# Shaping a minibinder against DNA polymerase IV

The target is DNA polymerase IV: MERAIVHMDLDTFFVSCERLKNSELAGKPVIIGGGDRGVVASCSYETRYFGVRSAMPIKMALRLCPEARVIKGDMEHYSNMSHMVTQIIQEKVPVLEKASIDEFYLDLSGMDKFFGCFKWTNEIAQSVTDNTGLPISFALSTNKTVSKIGTGESKPTGRFEIQQQNIQPFLNPLSVKKIPMIGPETFQLFSRLGIRTIETLSKMPVDVLQQLVGKNGPVLWNKAHGIDETPVVPYSERKSISTENTFNADTIDIQEIQNILTAMVEKLCYQLRTEKWLASVVVVKIRYSNFDTETKQCQIPYTSVDHSLMKYALELFKKVYTRRMRIRLIGIKFTGLVHGSHQMNLFEDTEELISLYQTMDKIKNRFGSLSIGKASGLLR

The starting design is a 65-residue helical minibinder: MEDFKRRVARVDPDDPDSIVALFAEAVRIYLENDGDPEIANEALRQLRILIRIFVGHMARKAAAQ

Modelled complex:
Amino acid sequence: MERAIVHMDLDTFFVSCERLKNSELAGKPVIIGGGDRGVVASCSYETRYFGVRSAMPIKMALRLCPEARVIKGDMEHYSNMSHMVTQIIQEKVPVLEKASIDEFYLDLSGMDKFFGCFKWTNEIAQSVTDNTGLPISFALSTNKTVSKIGTGESKPTGRFEIQQQNIQPFLNPLSVKKIPMIGPETFQLFSRLGIRTIETLSKMPVDVLQQLVGKNGPVLWNKAHGIDETPVVPYSERKSISTENTFNADTIDIQEIQNILTAMVEKLCYQLRTEKWLASVVVVKIRYSNFDTETKQCQIPYTSVDHSLMKYALELFKKVYTRRMRIRLIGIKFTGLVHGSHQMNLFEDTEELISLYQTMDKIKNRFGSLSIGKASGLLR
Amino acid sequence: MEDFKRRVARVDPDDPDSIVALFAEAVRIYLENDGDPEIANEALRQLRILIRIFVGHMARKAAAQ
Repeated sequence: MERAIVHMDLDTFFVSCERLKNSELAGKPVIIGGGDRGVVASCSYETRYFGVRSAMPIKMALRLCPEARVIKGDMEHYSNMSHMVTQIIQEKVPVLEKASIDEFYLDLSGMDKFFGCFKWTNEIAQSVTDNTGLPISFALSTNKTVSKIGTGESKPTGRFEIQQQNIQPFLNPLSVKKIPMIGPETFQLFSRLGIRTIETLSKMPVDVLQQLVGKNGPVLWNKAHGIDETPVVPYSERKSISTENTFNADTIDIQEIQNILTAMVEKLCYQLRTEKWLASVVVVKIRYSNFDTETKQCQIPYTSVDHSLMKYALELFKKVYTRRMRIRLIGIKFTGLVHGSHQMNLFEDTEELISLYQTMDKIKNRFGSLSIGKASGLLR
Repeated sequence: MEDFKRRVARVDPDDPDSIVALFAEAVRIYLENDGDPEIANEALRQLRILIRIFVGHMARKAAAQ
């Protein structure tokens, strides 16, 4: 059965939020970031003319656009605005997925018997703008990949529909970089290899793509053909994420406890990143042998990075474990959650953290390229 | 086509720019000859050869670091 999938995206979301607070910013070059040491989290169209882009170091952006006004991001405000938009949309659709702070997927399948899906989506988009002042774009198609690409091609304030018979003609002339999972390194590799358009990618043998990029090759091949079976996953608001460990025997062994806490933090950080959350509060709980429970917490900059959260968790454990008594249970909780990815972390990143991310990206790209032809033979 | 196959056979396996240039040429030959299965299939065979050479080069480069 053919699905009716909508992707919606708030146009230049952080900039739009700041312009609603200060109308003097209208039409001015604006950069949202964490200060002169950070990277661009969002930038206005005026700055993009000068070559400013997301993830660019702010120092470089200011060399390109010296008159740009740099505004420190206010993640709590953006999260509140995003929540307001989410509530407006959620009331009007049967299935809503919140893919990020500013992106949504709607599954309107089956509603076309009673409503025009495009007309209804347009009414939803108008309601968002009327109630929040935020501009929004959307595209309607048969799956998440084509609708997301369609939204990007229709911005700003885009209203686009891509019916099944038009999917391949729509995709074919587009650059491979328009496929969301293709990063800069993969794009550069494909470009050098003569694989520049989605049409060319769709005509490559799947086994060649698998040798080039590993198990992502078949996924990319499907997306180049407009094939994506990924469901729209129903949204529910998450207020916290936590885990607890009850020791097999009550313990005073600090090294054992710290090893367990480390594994617990790694598990939760993976979950934060998978679900695209950032945390701003760390909570550590212990329960003593006599069932007395002690909790300590601290406010932190928004993050999902293992080493940062680990540092705070270990410090809190030292503060909370004050008695010379065995502990029965240790728990960790991350709260103060907002939707975000590693790009959202850049409000609070330092040069050291930015360098670490860049190094990790280089390692991933190098090992991914090197593992393409031999991964199955060597790992088995 | 025979000239192209010879150039692939003689490519320096430690010159990634040459490998990539031949790969891009093979992609062009493949796409331009979809009406001639014999030529298109030969271009695909050359693509598979070139990707193995390229992956091998990247593995040797990583081992040298």

The target site is mostly helical, with I195, M204 and P205 in loops. These three are nonpolar, as are L189, L193, V208 and L212, while R192, T200, K203, D207 and Q211 supply charged and polar groups. All structures and binding outcomes here come from computer prediction, not from laboratory measurement. Each candidate is made from the working design, the best so far, and compared with it.

## The binder's second and third helices

What happens with I51K+A59G, both in the binder's third helix? The pair is predicted to weaken binding and is set aside. Neither this candidate nor the start can be placed reliably on the target, so contacts offer no explanation.

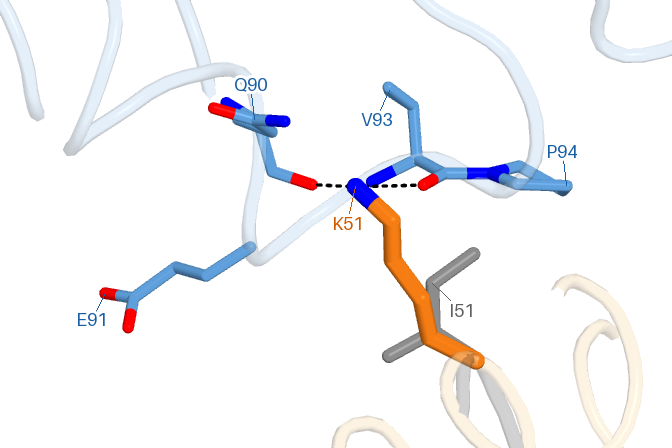
I51K is shown with the old binder laid onto the new pose, the old side chain in gray, the new in orange, and target Q90, E91, V93 and P94 in blue. Each close-up shows one of several predicted models, with close polar atoms joined by dashes; a bond that most other predictions lack is treated as absent in the text.

How about two arginines in the second helix, A24R+L31R? This candidate is also a poorer predicted binder than the start. Two nonpolar side chains become long and positive, but with the docking uncertain, we cannot say what they meet.

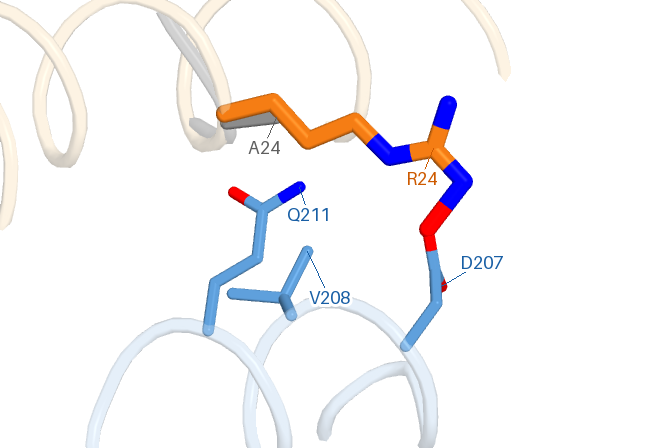
A24R appears with target D207, V208 and Q211, with the old binder laid onto the new pose.

Does V27I, in the same helix, make a difference? Predicted binding is about the same, so valine stays. Isoleucine adds just one carbon to a branched side chain, and the binder's placement remains unresolved.

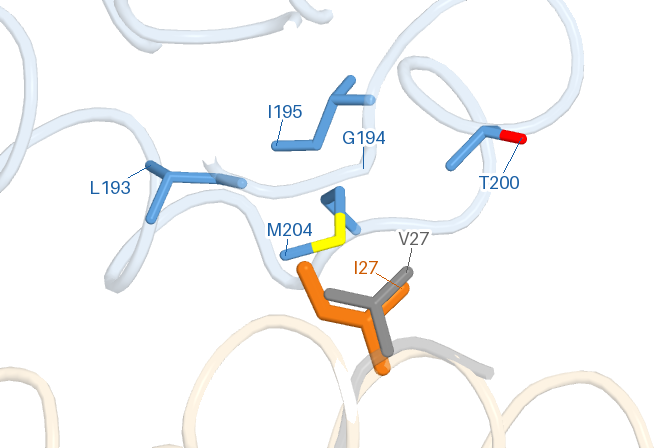
V27I is shown with target L193, I195, T200 and M204.

What about removing a carbon with L44V in the third helix? Again the prediction hardly moves. There are still no trustworthy contacts to interpret, and the start remains the working design.

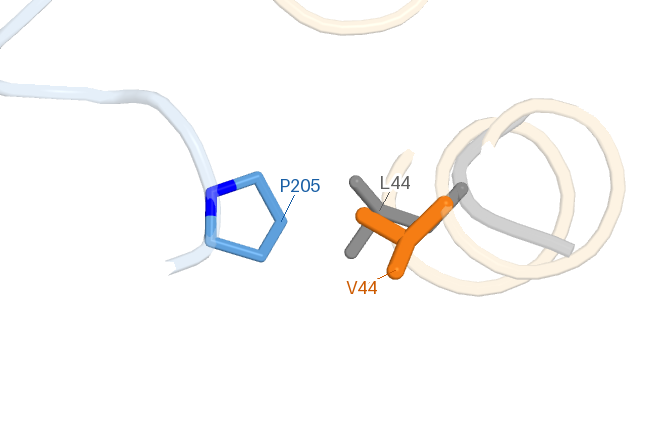
L44V is shown with target P205.

## Around target K203 and L212

What follows from D34M+V55Y, in a binder loop and the third helix respectively? The modelled interface improves greatly, and this becomes the working design. The binder now has a well-defined position: its M34 rests against target K203, while its Y55 contacts target L212 and K374 and hydrogen-bonds to the L212 backbone.

Methionine plausibly suits the hydrocarbon stem of lysine, and tyrosine offers both a broad ring and a hydroxyl. Because the edits arrive together, neither can take the credit alone.

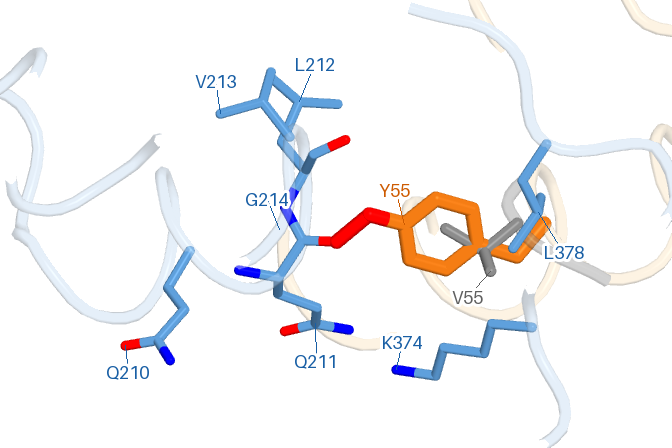
V55Y is shown with target residues including Q211, L212 and K374.

## Around target R192 and L193

How does the second helix take D17I+A24W? The pair is expected to hurt badly and is dropped. Binder D17 forms a salt bridge with target R192, whereas I17 finds no lasting partner. Binder A24 sits against target L193, whereas W24 hydrogen-bonds to that residue's backbone and reaches I195, T200 and M204.

The binder also shifts. Its F23 and F54 gain contacts, but its Y30 and M34 let go of target K203, and Y30 leaves target M204. Either the lost charge pair or the bulky tryptophan could be responsible.

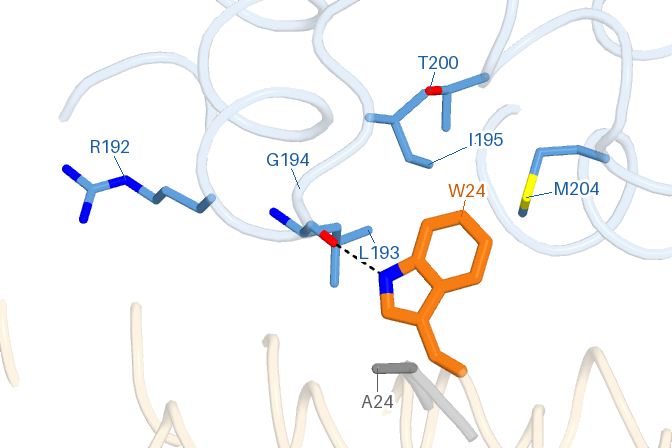
A24W is shown with target L193, I195, T200 and M204.

And P16E, near the beginning of that helix? It is predicted to strengthen binding and joins the working design. The proline has no consistent contact with the target, but glutamate lies along target R192 and forms a salt bridge with it. The likely benefit is a second negative charge, next to binder D17, facing this positive side chain.

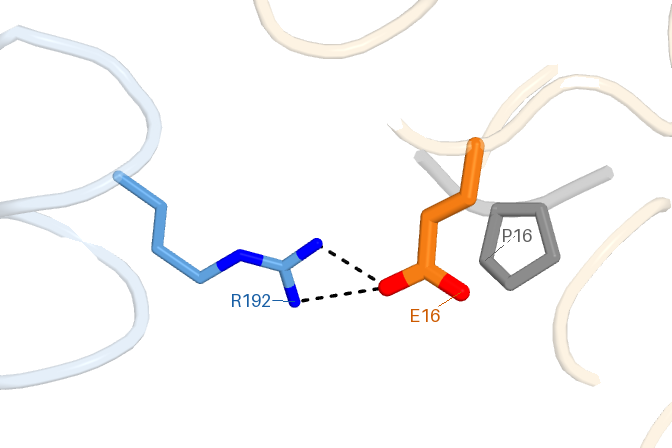
P16E is shown with target R192.

What do we get from V20Q+M58W, in the second and third helices? The candidate is inferior by the score and is not kept. Binder Q20 touches target R192 and L193 just as valine does, and W58 reaches target F367 where methionine has no regular partner. However, binder E16 loses its salt bridge to R192. Glutamine may disturb that neighbouring pair, though its effect cannot be separated from tryptophan's.

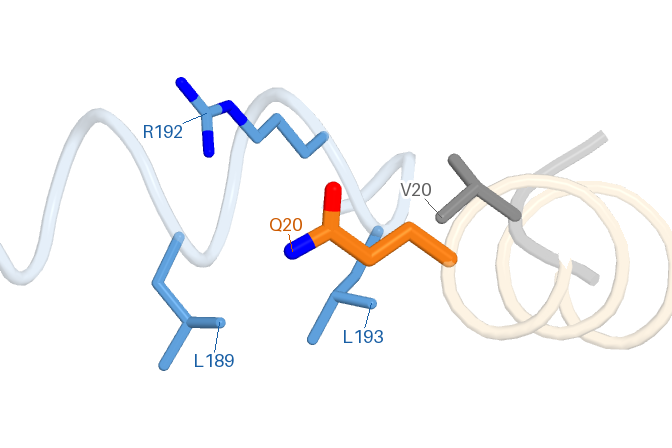
V20Q is shown with target L189, R192 and L193.

## Where the second helix crosses the site

What does an acid do farther along the helix, as in L31D? The modelled interface deteriorates sharply, so leucine stays. Binder L31 lies against target T200 and K203, while aspartate only grazes T200, and binder Y30 loses contact with target M204. A nearby lysine does not guarantee a salt bridge: this spot appears to favor a nonpolar side chain against the lysine's stem.

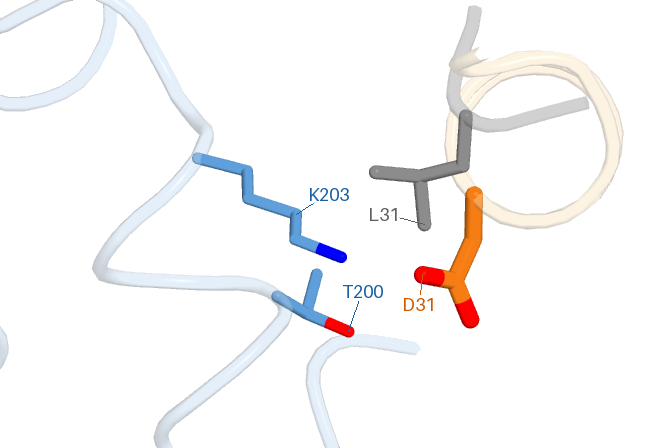
L31D is shown with target T200 and K203.

How does F23M+R52E fare, with one edit in the second helix and one in the third? It is a better predicted binder, and both edits are carried forward. Binder F23 contacts target L193 and L212, whereas M23 keeps only L193. Position 52 merely brushes target Q211 with either charge. Elsewhere, binder L47 gains target V208, and binder V20 loses L193.

Flexible methionine might let the helices settle differently, but the contacts do not clearly explain the gain or assign it to one edit.

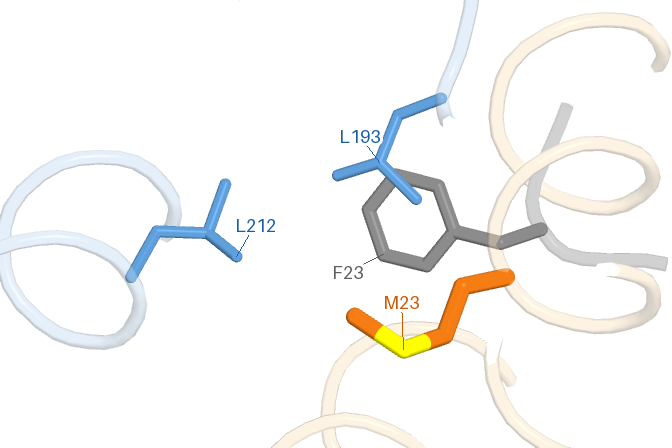
F23M is shown with target L193 and L212.

What should we expect from V20A+Y30R, both in the second helix? The pair is predicted to weaken binding greatly and is discarded. Binder V20 rests on target R192, while alanine only skims R192 and L193. Binder Y30 hydrogen-bonds to the backbone of target K203 and covers M204 and P205; arginine retains only P205.

The binder moves, and its L31 and M34 lose target T200 and K203 respectively. Valine, tyrosine or both may help hold those other residues in place.

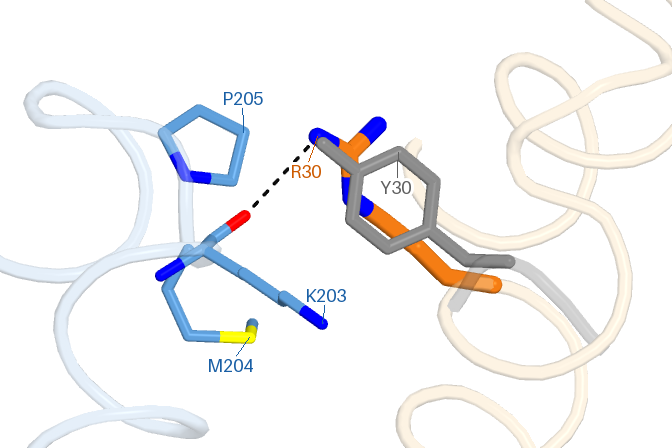
Y30R is shown with target K203, M204 and P205.

## Target Q211 and the exposed backbone

Does shortening a third-helix acid with E52D matter? Predicted binding is essentially unchanged, and the working design keeps glutamate. Aspartate turns a glancing contact with target Q211 into a hydrogen bond, and binder R48 also settles against Q211. Such a bond may bring little because both partners must give up bonds to water.

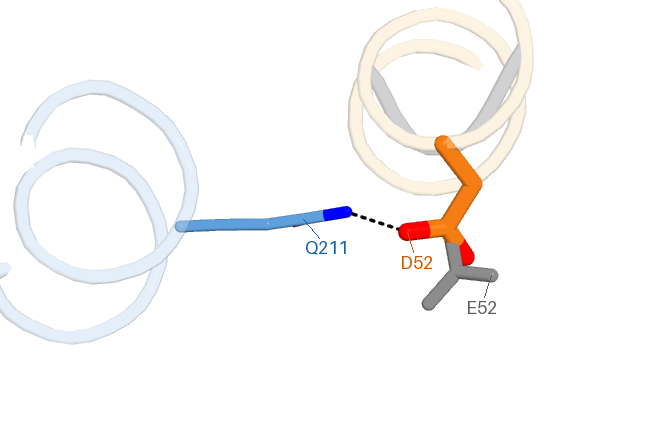
E52D is shown with target Q211.

What comes of a larger side chain in the second helix, V27Y? The candidate is about level by the score and is not adopted. Binder V27 touches target M204; tyrosine keeps that contact, adds I195 and hydrogen-bonds to the backbones of T200 and M204. Meanwhile, binder Y30 loses M204 and binder L31 loses T200, so the new ring seems to take over contacts that its neighbours already supply.

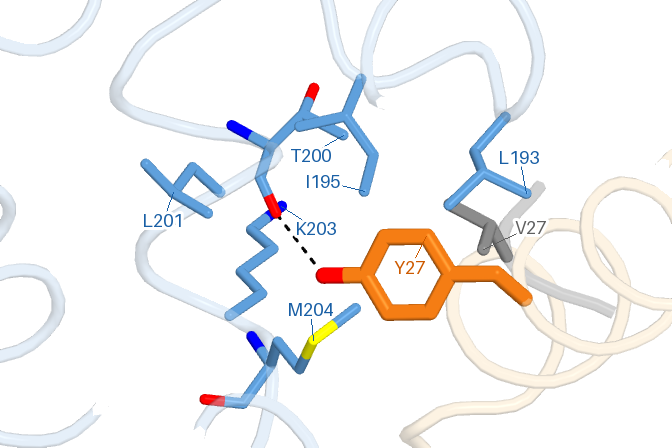
V27Y is shown with target I195, T200 and M204.

Where does A24R+Y55L, spanning both helices, leave us? The modelled interface is neither clearly better nor worse, and the working design stands. Binder R24 keeps alanine's contact with target L193 and hydrogen-bonds to the backbones of S191 and R192, but comes near the like charge of target R196. Binder L55 lacks tyrosine's hydrogen bond to target L212 and scarcely reaches L212 or Q211. Gains and losses may cancel, or each edit may matter little.

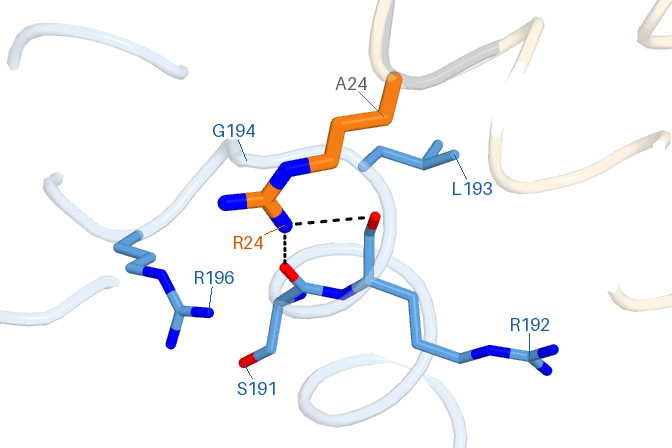
A24R appears with target S191, R192, L193 and R196, with the old binder laid onto the new pose.

What does a ring do in the third helix, with I51Y? The edit is expected to hurt, so isoleucine stays. Both side chains lie against target Q211 and L212, and tyrosine adds a hydrogen bond to the Q211 backbone. Yet binder L47 and R48 lose target V208, and binder Y55 loses its bond to L212. The larger ring probably keeps the rest of the helix from seating closely.

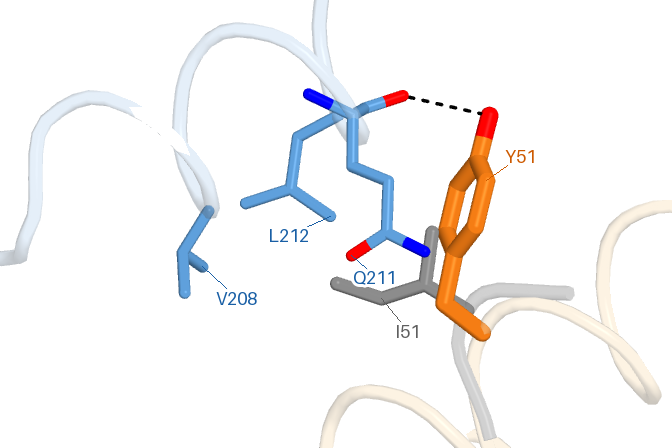
I51Y is shown with target V208, Q211 and L212.

## The whole interface

The best design of the series carries P16E+F23M+D34M+R52E+V55Y. It is a far better predicted binder than the start, with a confidently modelled interface.

Its sequence is: MEDFKRRVARVDPDDEDSIVALMAEAVRIYLENMGDPEIANEALRQLRILIEIFYGHMARKAAAQ

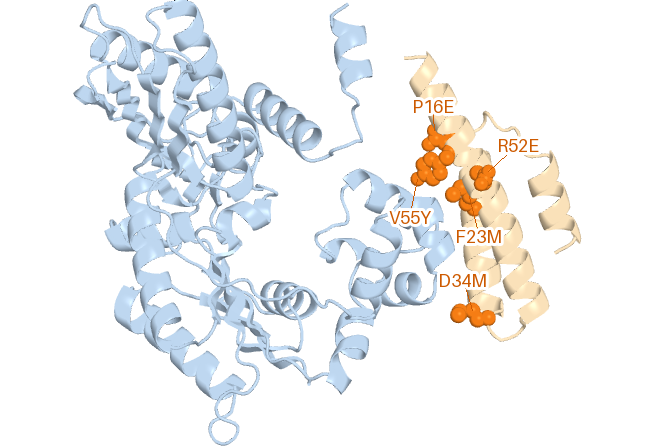
The whole final complex is shown with the target in pale blue, the binder in pale orange, and side chains that differ from the start as orange spheres.

So what does this target want? Along the binder's second helix, the predictions favor acids at 16 and 17 facing target R192, followed by a nonpolar stripe: V20 on target R192, M23 and A24 on L193, V27 on M204, and L31 on T200 and K203. Binder Y30 provides a ring over target M204 and P205 and a hydrogen bond to the K203 backbone, while loop residue M34 rests on K203.

Along the third helix, the favored design sets nonpolar L44, L47, I51 and F54 against target P205, V208, L212 and L189 respectively. Binder R48 pairs with target D207, and binder Y55 bonds to the L212 backbone. Several of these roles rest on modelled contacts alone, without an edit that isolates them.

The predictions argue most directly against aspartate at binder position 31 and tyrosine at 51, while tolerating tyrosine at 27 and either acid at 52. Paired edits also suggest caution about replacing D17, V20 or Y30, or putting tryptophan at 24. Above all, they favor side chains that fit with their neighbours, since a new hydrogen bond appears to be worth little when it displaces existing packing.